Interviewer: How does an antibody grip a surface where aromatic and aliphatic side chains, which favor burial, lie beside charged groups that are costly to take out of water? That is the problem at this site on a bacterial peptidyl-prolyl cis-trans isomerase.

The target is: MSTDNVDELQVIDHTQGEGDEAVSGKSIVVHYSGWLYDEVGTDNKGSKFDSSLDRNDPFSFVLGAGMVIKGWDQGFAGMKVGGKRTLIIPADMGYGAAGAGGVIPPNATLVFEVELLEVRG

The starting antibody Fv is: VH: QVQLKQSGPGLVQPGGSLSITCTVSGFSLDYGSTHWVRQSPGKGLEWLGVIFASDSKLYNTPFTSRLSINKDNSKSQVFFKMNSLQSNDTAIYYCARIEYFFGRARLYWGQGTLVTVSA VL: DIQMTQSPVILSVSPGERVSFSCRASQSVYNNLHWYQQRTNGSPRLLIKYTSTSLSGIPSRFSGSGSGTDFTLSINSVESEDIADYYCQQTIEFPYTFGAGTKLELK

In silico complex, binder last:
């Protein structure tokens, strides 16, 4: 049962960046690590399902375009290059009832640690 | 399994319009993005535009005035429409889907639609 | 827009030889560089994604390398079925762009 008390996006800043700001419509380059939410886990982290850091493989997307899950489109907004955040993403801003690829179960809340590397045109 | 089926080949007169339907199976249009690419003898592979799950759209600059991409999630269909075709628009038009699993993408191509603009 | 330059235009080789295809981006694309194969009358087929990651079912003789602006696709022992056009594509930013392609011919 995925009943947790996370019903809205939580954005927790760890490092304020000093570089360019991530604004809607811009392509941004990021690092991320993702876990399933665990109410009793350390830092609410359950099973890790992916990390761009583990692959040394920065990811890029157009912010606010719906290219990625809603929690990312909203959660990266306003970050500056060099910034780091934790995003706790409820299922309706993630992969919802459908889940994803057999790795994200239905109705899963997600935890991401993210870093903004670059803002591009 | 994701599959993309495109509507059949097209013959268009100069100045006419092109419509192609891409039917997606094995994946929800509530996620990912659908891209359109064409391949012509004169310009090779050209990215034309994209529609995202959010219904946001981006078009390559040369096509912004005559390209429209729409979708109907309930029918799992993406619609490509281009107006004012000329002979140099003769090409094979492809829909392609990107299914993001976070920062990793799986890419699927439709079979292509040959569009001929007769002089 | 990011320009993708492929060289050479044509590679003519004998079966069993090693070949390399070059792709240069006008700006850094990090590892967001993909390689496609297109045989005569075929659709583009993704071979290598993100510089060096081979797709399922791609023969091990294909490999990709590089970073930033300079990228290479290699076939370590060319086979007759490898006769095709080869394209690179960047996906770091819109508009996505492709190289003009390199044609592989066997002699």
């Amino acid at each position: 049962m995925s009943t947790d008390n996370v019903d809205e996006l939580q954005v927790i800043d760890h490092t304020q960046g000093e570089g360019d700001e991530a604004v809607s419509g811009k392509s941004i380059v990021v690092h991320y690590s993702g876990w399933l939410y665990d109410e009793v886990g350390t830092d609410n982290k359950g099973s890790k399902f992916d990390s761009s850091l583990d692959r040394n493989d920065p990811f890029s997307f157009v912010l606010g375009a719906g290219m990625v899950i809603k929690g990312w489109d909203q959660g990266f907004a306003g970050m500056k290059v060099g910034g780091k955040r934790t995003l706790i993403i409820p299922a309706d801003m993630g992969y919802g009832a459908a889940g994803a690829g057999g790795v994200i179960p239905p109705n899963a809340t997600l935890v991401f640690e993210v870093e903004l590397l670059e803002v591009r045109g | 399994q994701v599959q993309l089926k495109q509507s059949g080949p097209g013959l268009v007169q100069p100045g006419g319009s092109l419509s192609i339907t891409c039917t997606v199976s094995g994946f929800s249009l509530d996620y990912g993005s659908t891209h359109w690419v064409r391949q012509s003898p004169g310009k090779g592979l050209e990215w034309l535009g994209v529609i995202f799950a959010s219904d946001s759209k981006l078009y390559n600059t040369p096509f912004t005035s005559r390209l429209s991409i729409n979708k109907d999630n309930s029918k799992s269909q993406v619609f490509f429409k281009m107006n004012s075709l000329q002979s140099n628009d003769t090409a094979i038009y492809y829909c392609a889907r990107i299914e993001y699993f976070f920062g990793r993408a799986r890419l699927y191509w439709g079979q292509g639609t040959l569009v001929t603009v007769s002089a | 827009d990011i320009q993708m330059t492929q060289s050479p235009v044509i590679l003519s080789v004998s079966p069993g030889e090693r070949v390399s295809f070059s792709c240069r981006a006008s700006q850094s694309v990090y590892n967001n560089l993909h390689w496609y194969q297109q045989r005569t009358n075929g659709s583009p087929r993704l071979l290598i994604k993100y510089t060096s990651t081979s797709l399922s079912g791609i023969p091990s003789r294909f490999s990709g390398s590089g970073s930033g602006t300079d990228f290479t696709l290699s076939i370590n022992s060319v086979e007759s079925e490898d006769i095709a056009d080869y394209y690179c594509q960047q996906t770091i930013e819109f508009p996505y762009t492709f190289g003009a392609g390199t044609k592989l011919e066997l002699k």

Designer: Every structure and outcome here is computed, with none measured in an assay. Numbering runs sequentially along each chain instead of following an antibody scheme. Each variant is compared with the working design, the best so far.

Interviewer: What happens with heavy-chain Y31K+F52Y+F102L?

Designer: Predicted affinity falls sharply. In the starting heavy chain, Y31 in CDR-H1 touches target Y95, F52 in CDR-H2 covers target A65, G66 and M67, and F102 in CDR-H3 nestles among target Y32, F49, Y95, I104 and F112. The variant removes aromatic rings and adds polar groups at these largely nonpolar contacts. It cannot be placed reliably on the target, and no single substitution can be blamed.

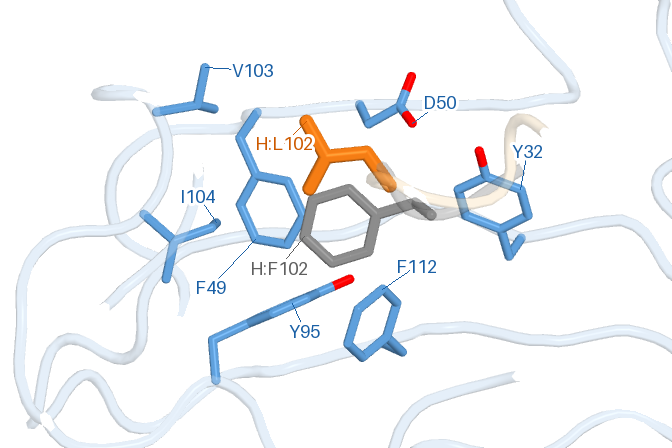
Heavy-chain F102L is shown near target Y32, F49, Y95 and F112, with the old side chain gray, the new one orange and target residues blue. Here and below, any dashes link polar atoms that lie close in one sampled model; the text follows the consensus of the predictions, so the two can differ.

Interviewer: What about heavy-chain S54W with light-chain Y30G+N32H?

Designer: Predicted affinity again falls a long way. Heavy-chain S54 originally hydrogen-bonds to the backbone of target A65. Light-chain Y30 rests on target V29 and P58 and hydrogen-bonds to E118, while light-chain N32 only grazes target P58 and S60. Tryptophan adds bulk and glycine removes a whole side chain, but with no dependable bound arrangement, the cause stays open.

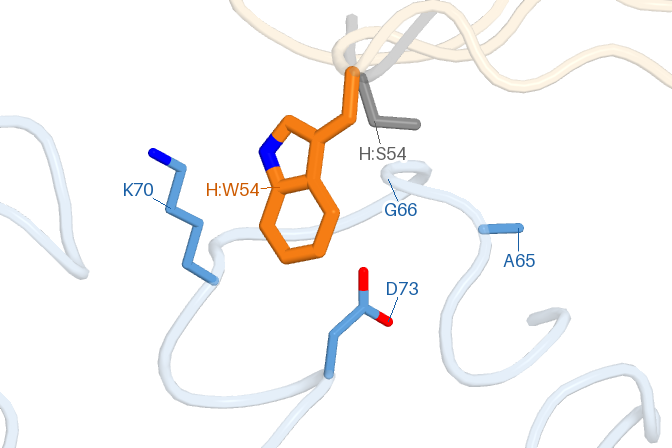
Heavy-chain S54W is shown with target A65, G66, K70 and D73.

Interviewer: And heavy-chain F102V with light-chain Y30E+I92D?

Designer: The result is another large fall in predicted affinity. Besides removing the rings just described, it replaces light-chain I92 in CDR-L3, which lies against target S60 and R120 and hydrogen-bonds through its backbone to target S27 and S60. Burying new carboxylates could be costly, especially near target E118, but the modelled complex is too uncertain to show the new contacts.

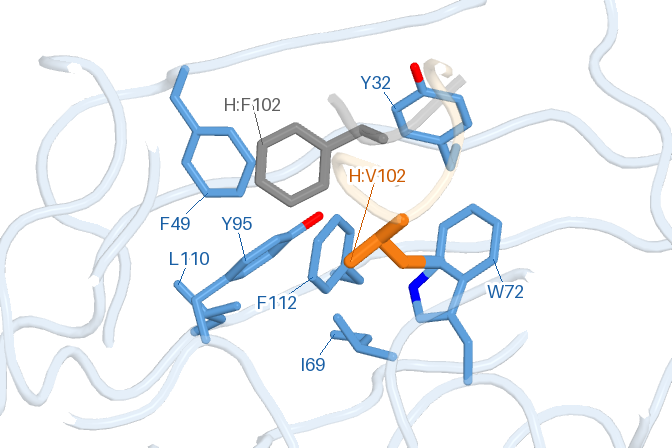
Heavy-chain F102V appears among target Y32, F49, W72, Y95 and F112.

Interviewer: What does heavy-chain F101Y do?

Designer: Predicted affinity holds about level. The phenylalanine touches target loop residues A100 and V103, whereas the tyrosine finds no lasting partner. That suggests these contacts contribute little. The starting sequence remains the working design.

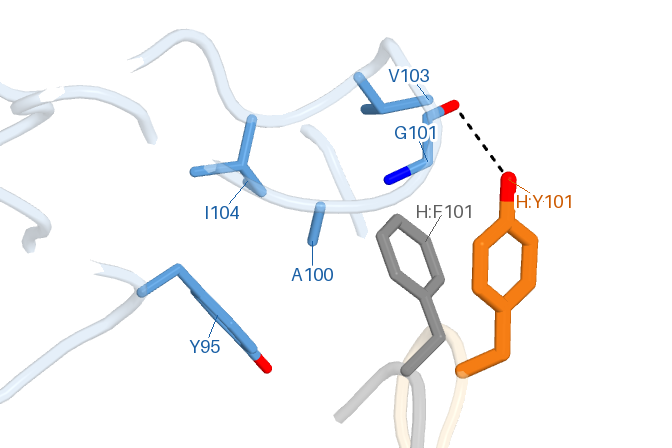
Heavy-chain F101Y is drawn beside target A100, G101 and V103.

Interviewer: How does heavy-chain S56M+F101Y fare with light-chain E93D?

Designer: Predicted affinity rises, and all three substitutions enter the working design. Heavy-chain M56 touches target A65, as serine does, and heavy-chain Y101 retains target A100 but not V103. The shorter light-chain D93 still meets target R120 but gives up the salt bridge.

Elsewhere, heavy-chain F52 gains contact with target V62, and heavy-chain S54 settles against target A65 with a hydrogen bond between their backbones. Light-chain I92 loses its bond to target S27. A better-seated CDR-H2 may explain the gain, though no substitution can take sole credit.

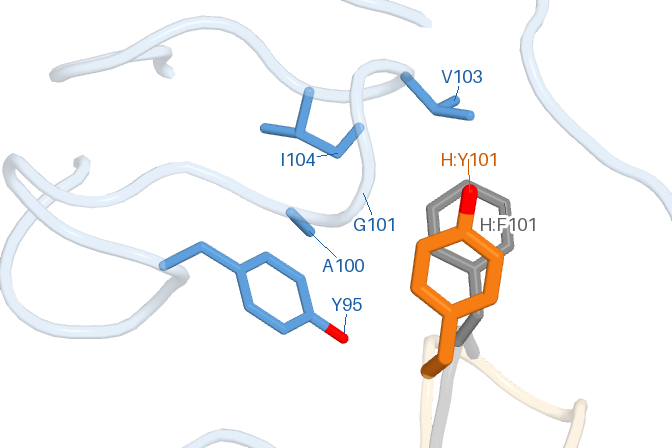
Heavy-chain F101Y is shown in this combination with target Y95, A100 and V103.

Interviewer: On that background, what comes of heavy-chain F52L?

Designer: Predicted affinity falls steeply. Phenylalanine spans target V62, A65 and M67, but leucine reaches only A65. Heavy-chain R104 also loses contact with target D50. Leucine is hydrophobic too, so the likely requirement is the breadth and flat shape of the ring across this patch.

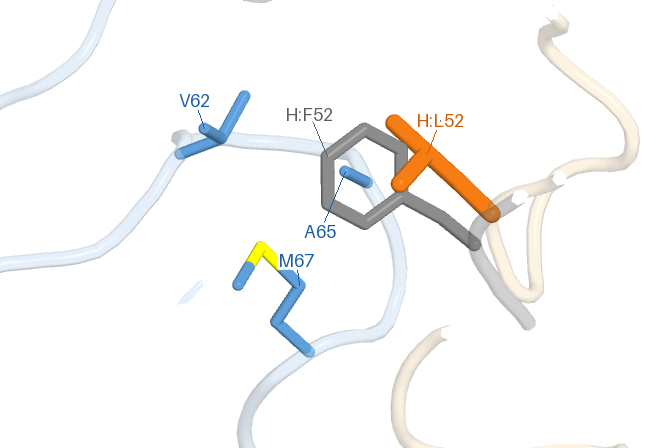
Heavy-chain F52L is shown against target V62, A65 and M67.

Interviewer: What about light-chain Y30N?

Designer: Predicted affinity falls. This CDR-L1 tyrosine lays its ring on target V29 and P58 and hydrogen-bonds to E118, and asparagine sustains none of that. Light-chain N31 also loses a bond to the backbone of target N56, and light-chain I92 parts from target R120. Asparagine can form hydrogen bonds, but probably lacks the reach and nonpolar surface needed here.

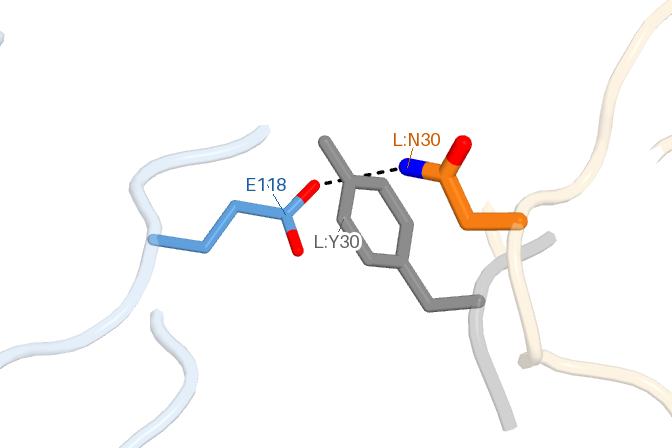
Light-chain Y30N is shown near target E118, with the old binder laid onto the new pose.

Interviewer: And light-chain Q27E?

Designer: There is little change in predicted affinity, so glutamine stays. Its hydrogen bond to target R120 becomes a salt bridge with glutamate. The added attraction may be offset by the cost of stripping water from the charges.

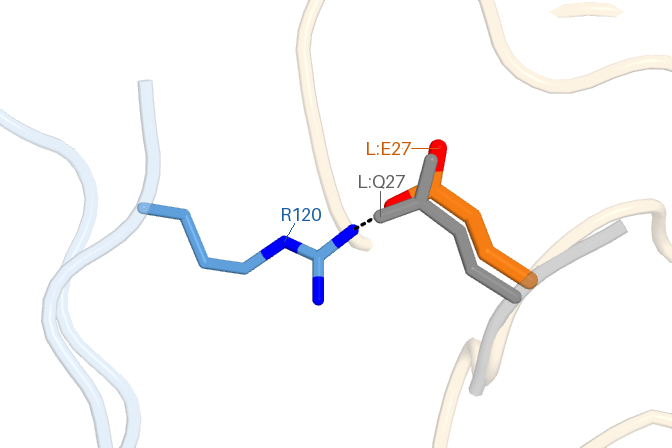
Light-chain Q27E is drawn with target R120.

Interviewer: What follows from heavy-chain F52Y+A53R+M56T?

Designer: Predicted affinity falls heavily. In the working design, these CDR-H2 residues cover neighboring parts of the target: F52 meets V62, A65 and M67, A53 meets G66, and M56 meets A65. The variant has no trustworthy placement. Added hydroxyls and a long, charged arginine may suit this nonpolar stretch poorly, but their effects cannot be separated.

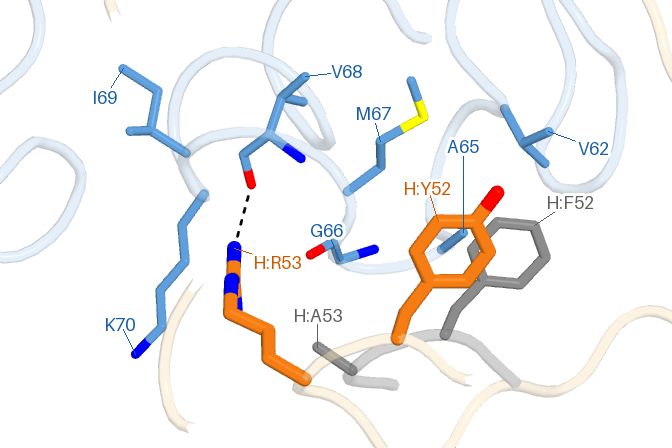
Heavy-chain F52Y+A53R is shown along target V62 and A65 through K70.

Interviewer: How about light-chain I92Q?

Designer: With glutamine, predicted affinity falls. Isoleucine sits against target V29, S60 and R120, with its backbone bonded to S60, while glutamine merely brushes S60 and R120. Light-chain Y30 also loses target V29, and light-chain N31 its bond to target N56. The branched hydrophobic side chain seems to help seat the neighboring CDR-L1.

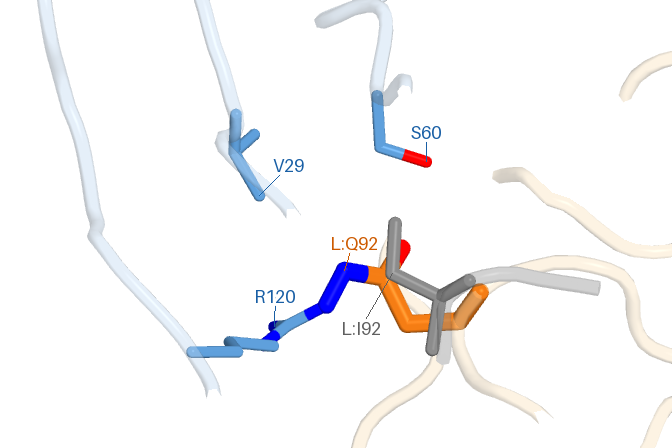
Light-chain I92Q appears with target V29, S60 and R120.

Interviewer: What does light-chain N31K do?

Designer: It leaves predicted affinity essentially unchanged and is not kept. Asparagine hydrogen-bonds to the backbone of target N56. Lysine bonds to the backbones of target R55 and N56 and lies along N56 and D57. Restraining a flexible lysine may cost about as much as those extra contacts return.

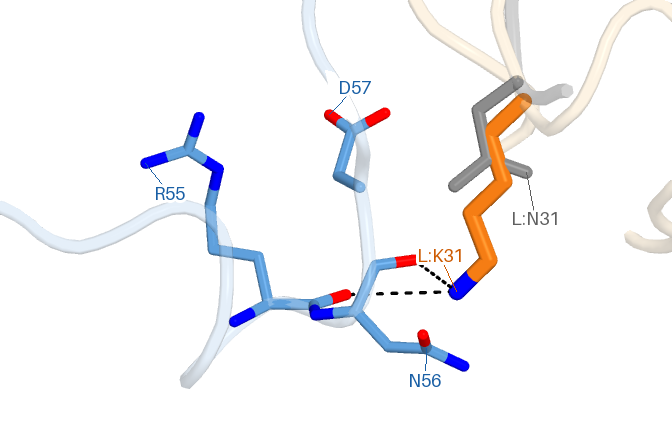
Light-chain N31K is shown beside target R55, N56 and D57.

Interviewer: And heavy-chain G32D+F52M+Y100L?

Designer: Predicted affinity falls far below that of the working design. There, heavy-chain G32 bonds backbone to backbone with target G66, and heavy-chain Y100 rests on target F59 and M67. The variant puts a charge at that close backbone approach and removes the heavy-chain F52 and Y100 rings around target M67. Any of these could hurt, and no reliable complex emerges to distinguish them.

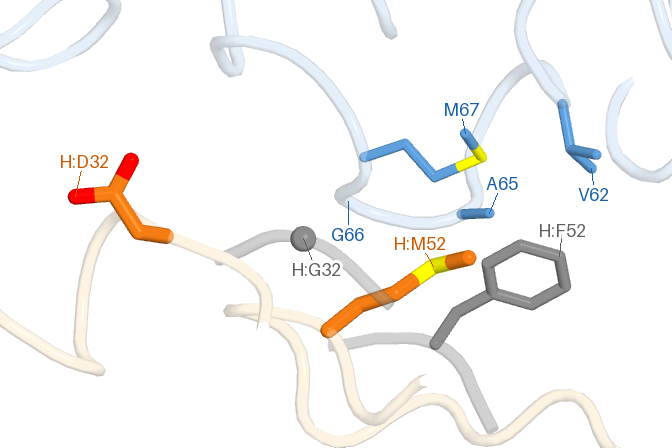
Heavy-chain G32D+F52M is drawn with target V62, A65, G66 and M67.

Interviewer: What happens with heavy-chain G103F?

Designer: Predicted affinity rises, and the substitution joins the working design. Glycine offers only a backbone hydrogen bond to target Y32. Phenylalanine reaches target Y32, F59, W72 and F112, apparently filling aromatic-lined space that glycine leaves open.

Its neighbors adjust as well. Heavy-chain S33 gains target M67, and heavy-chain Y100 gains target V68 and a bond to the S60 backbone. In exchange, heavy-chain F102 loses target Y32 and a backbone bond to target Y95, and heavy-chain R104 loses contact with target D50. The new burial seems to outweigh those losses.

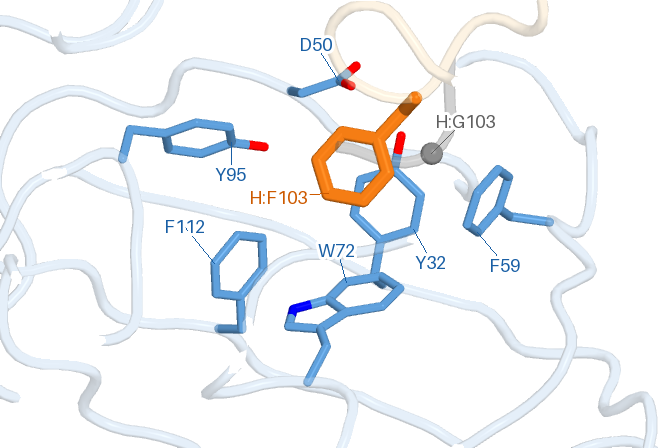
Heavy-chain G103F is shown among target Y32, F59, W72 and F112.

Interviewer: What about heavy-chain F102P?

Designer: Predicted affinity falls, so phenylalanine stays. Its side chain meets target F49, D50, Y95, V103 and I104, of which proline keeps only Y95. Heavy-chain Y101 picks up target A100 and G101, evidently without making up the difference. Lost packing is the likely cause, although proline also constrains the loop's backbone.

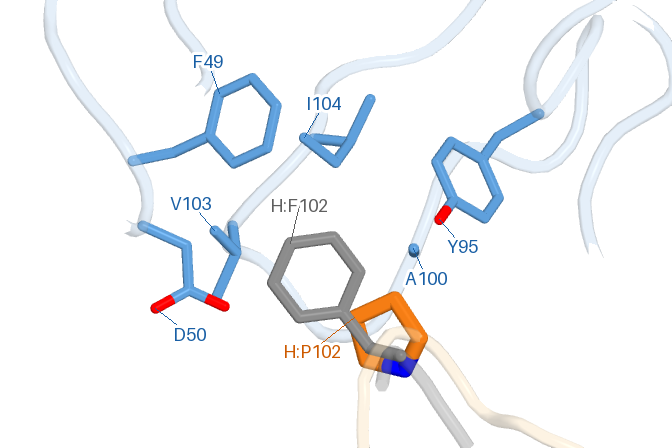
Heavy-chain F102P appears with target F49, D50, Y95, V103 and I104.

Interviewer: Which design is best overall?

Designer: It carries heavy-chain S56M+F101Y+G103F and light-chain E93D. Its predicted affinity is far above the start's, and its interface is modelled with confidence.

Its sequence is: VH: QVQLKQSGPGLVQPGGSLSITCTVSGFSLDYGSTHWVRQSPGKGLEWLGVIFASDMKLYNTPFTSRLSINKDNSKSQVFFKMNSLQSNDTAIYYCARIEYYFFRARLYWGQGTLVTVSA VL: DIQMTQSPVILSVSPGERVSFSCRASQSVYNNLHWYQQRTNGSPRLLIKYTSTSLSGIPSRFSGSGSGTDFTLSINSVESEDIADYYCQQTIDFPYTFGAGTKLELK

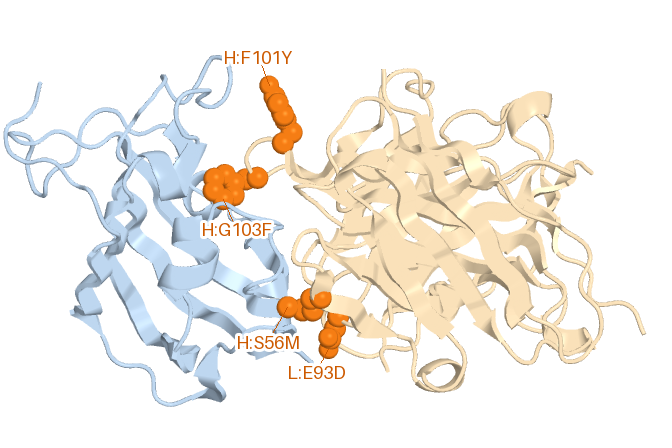
The whole final complex is shown with the target pale blue, the binder pale orange and the side chains that differ from the start as orange spheres.

Interviewer: What does this target want from a binder?

Designer: The predictions favor aromatic rings on its nonpolar surfaces. Heavy-chain F102 and F103 occupy the aromatic cluster, heavy-chain Y100 covers target F59, F61, M67 and V68, and heavy-chain F52 spans target V62, A65 and M67. Small residues at heavy-chain 32 and 54 supply backbone bonds to target G66 and A65, though neither is varied alone. Light-chain 30 favors tyrosine, with a ring for target V29 and P58 and a hydroxyl for E118, and light-chain 92 favors hydrophobic isoleucine.

Heavy-chain M56 and Y101 with light-chain D93 are favored only as a set, and added charge at light-chain 27 or 31 brings no clear predicted benefit. The changes to avoid, by these predictions, are removing the aromatic ring at heavy-chain 52 or 102 or light-chain 30, and putting a polar side chain at light-chain 92.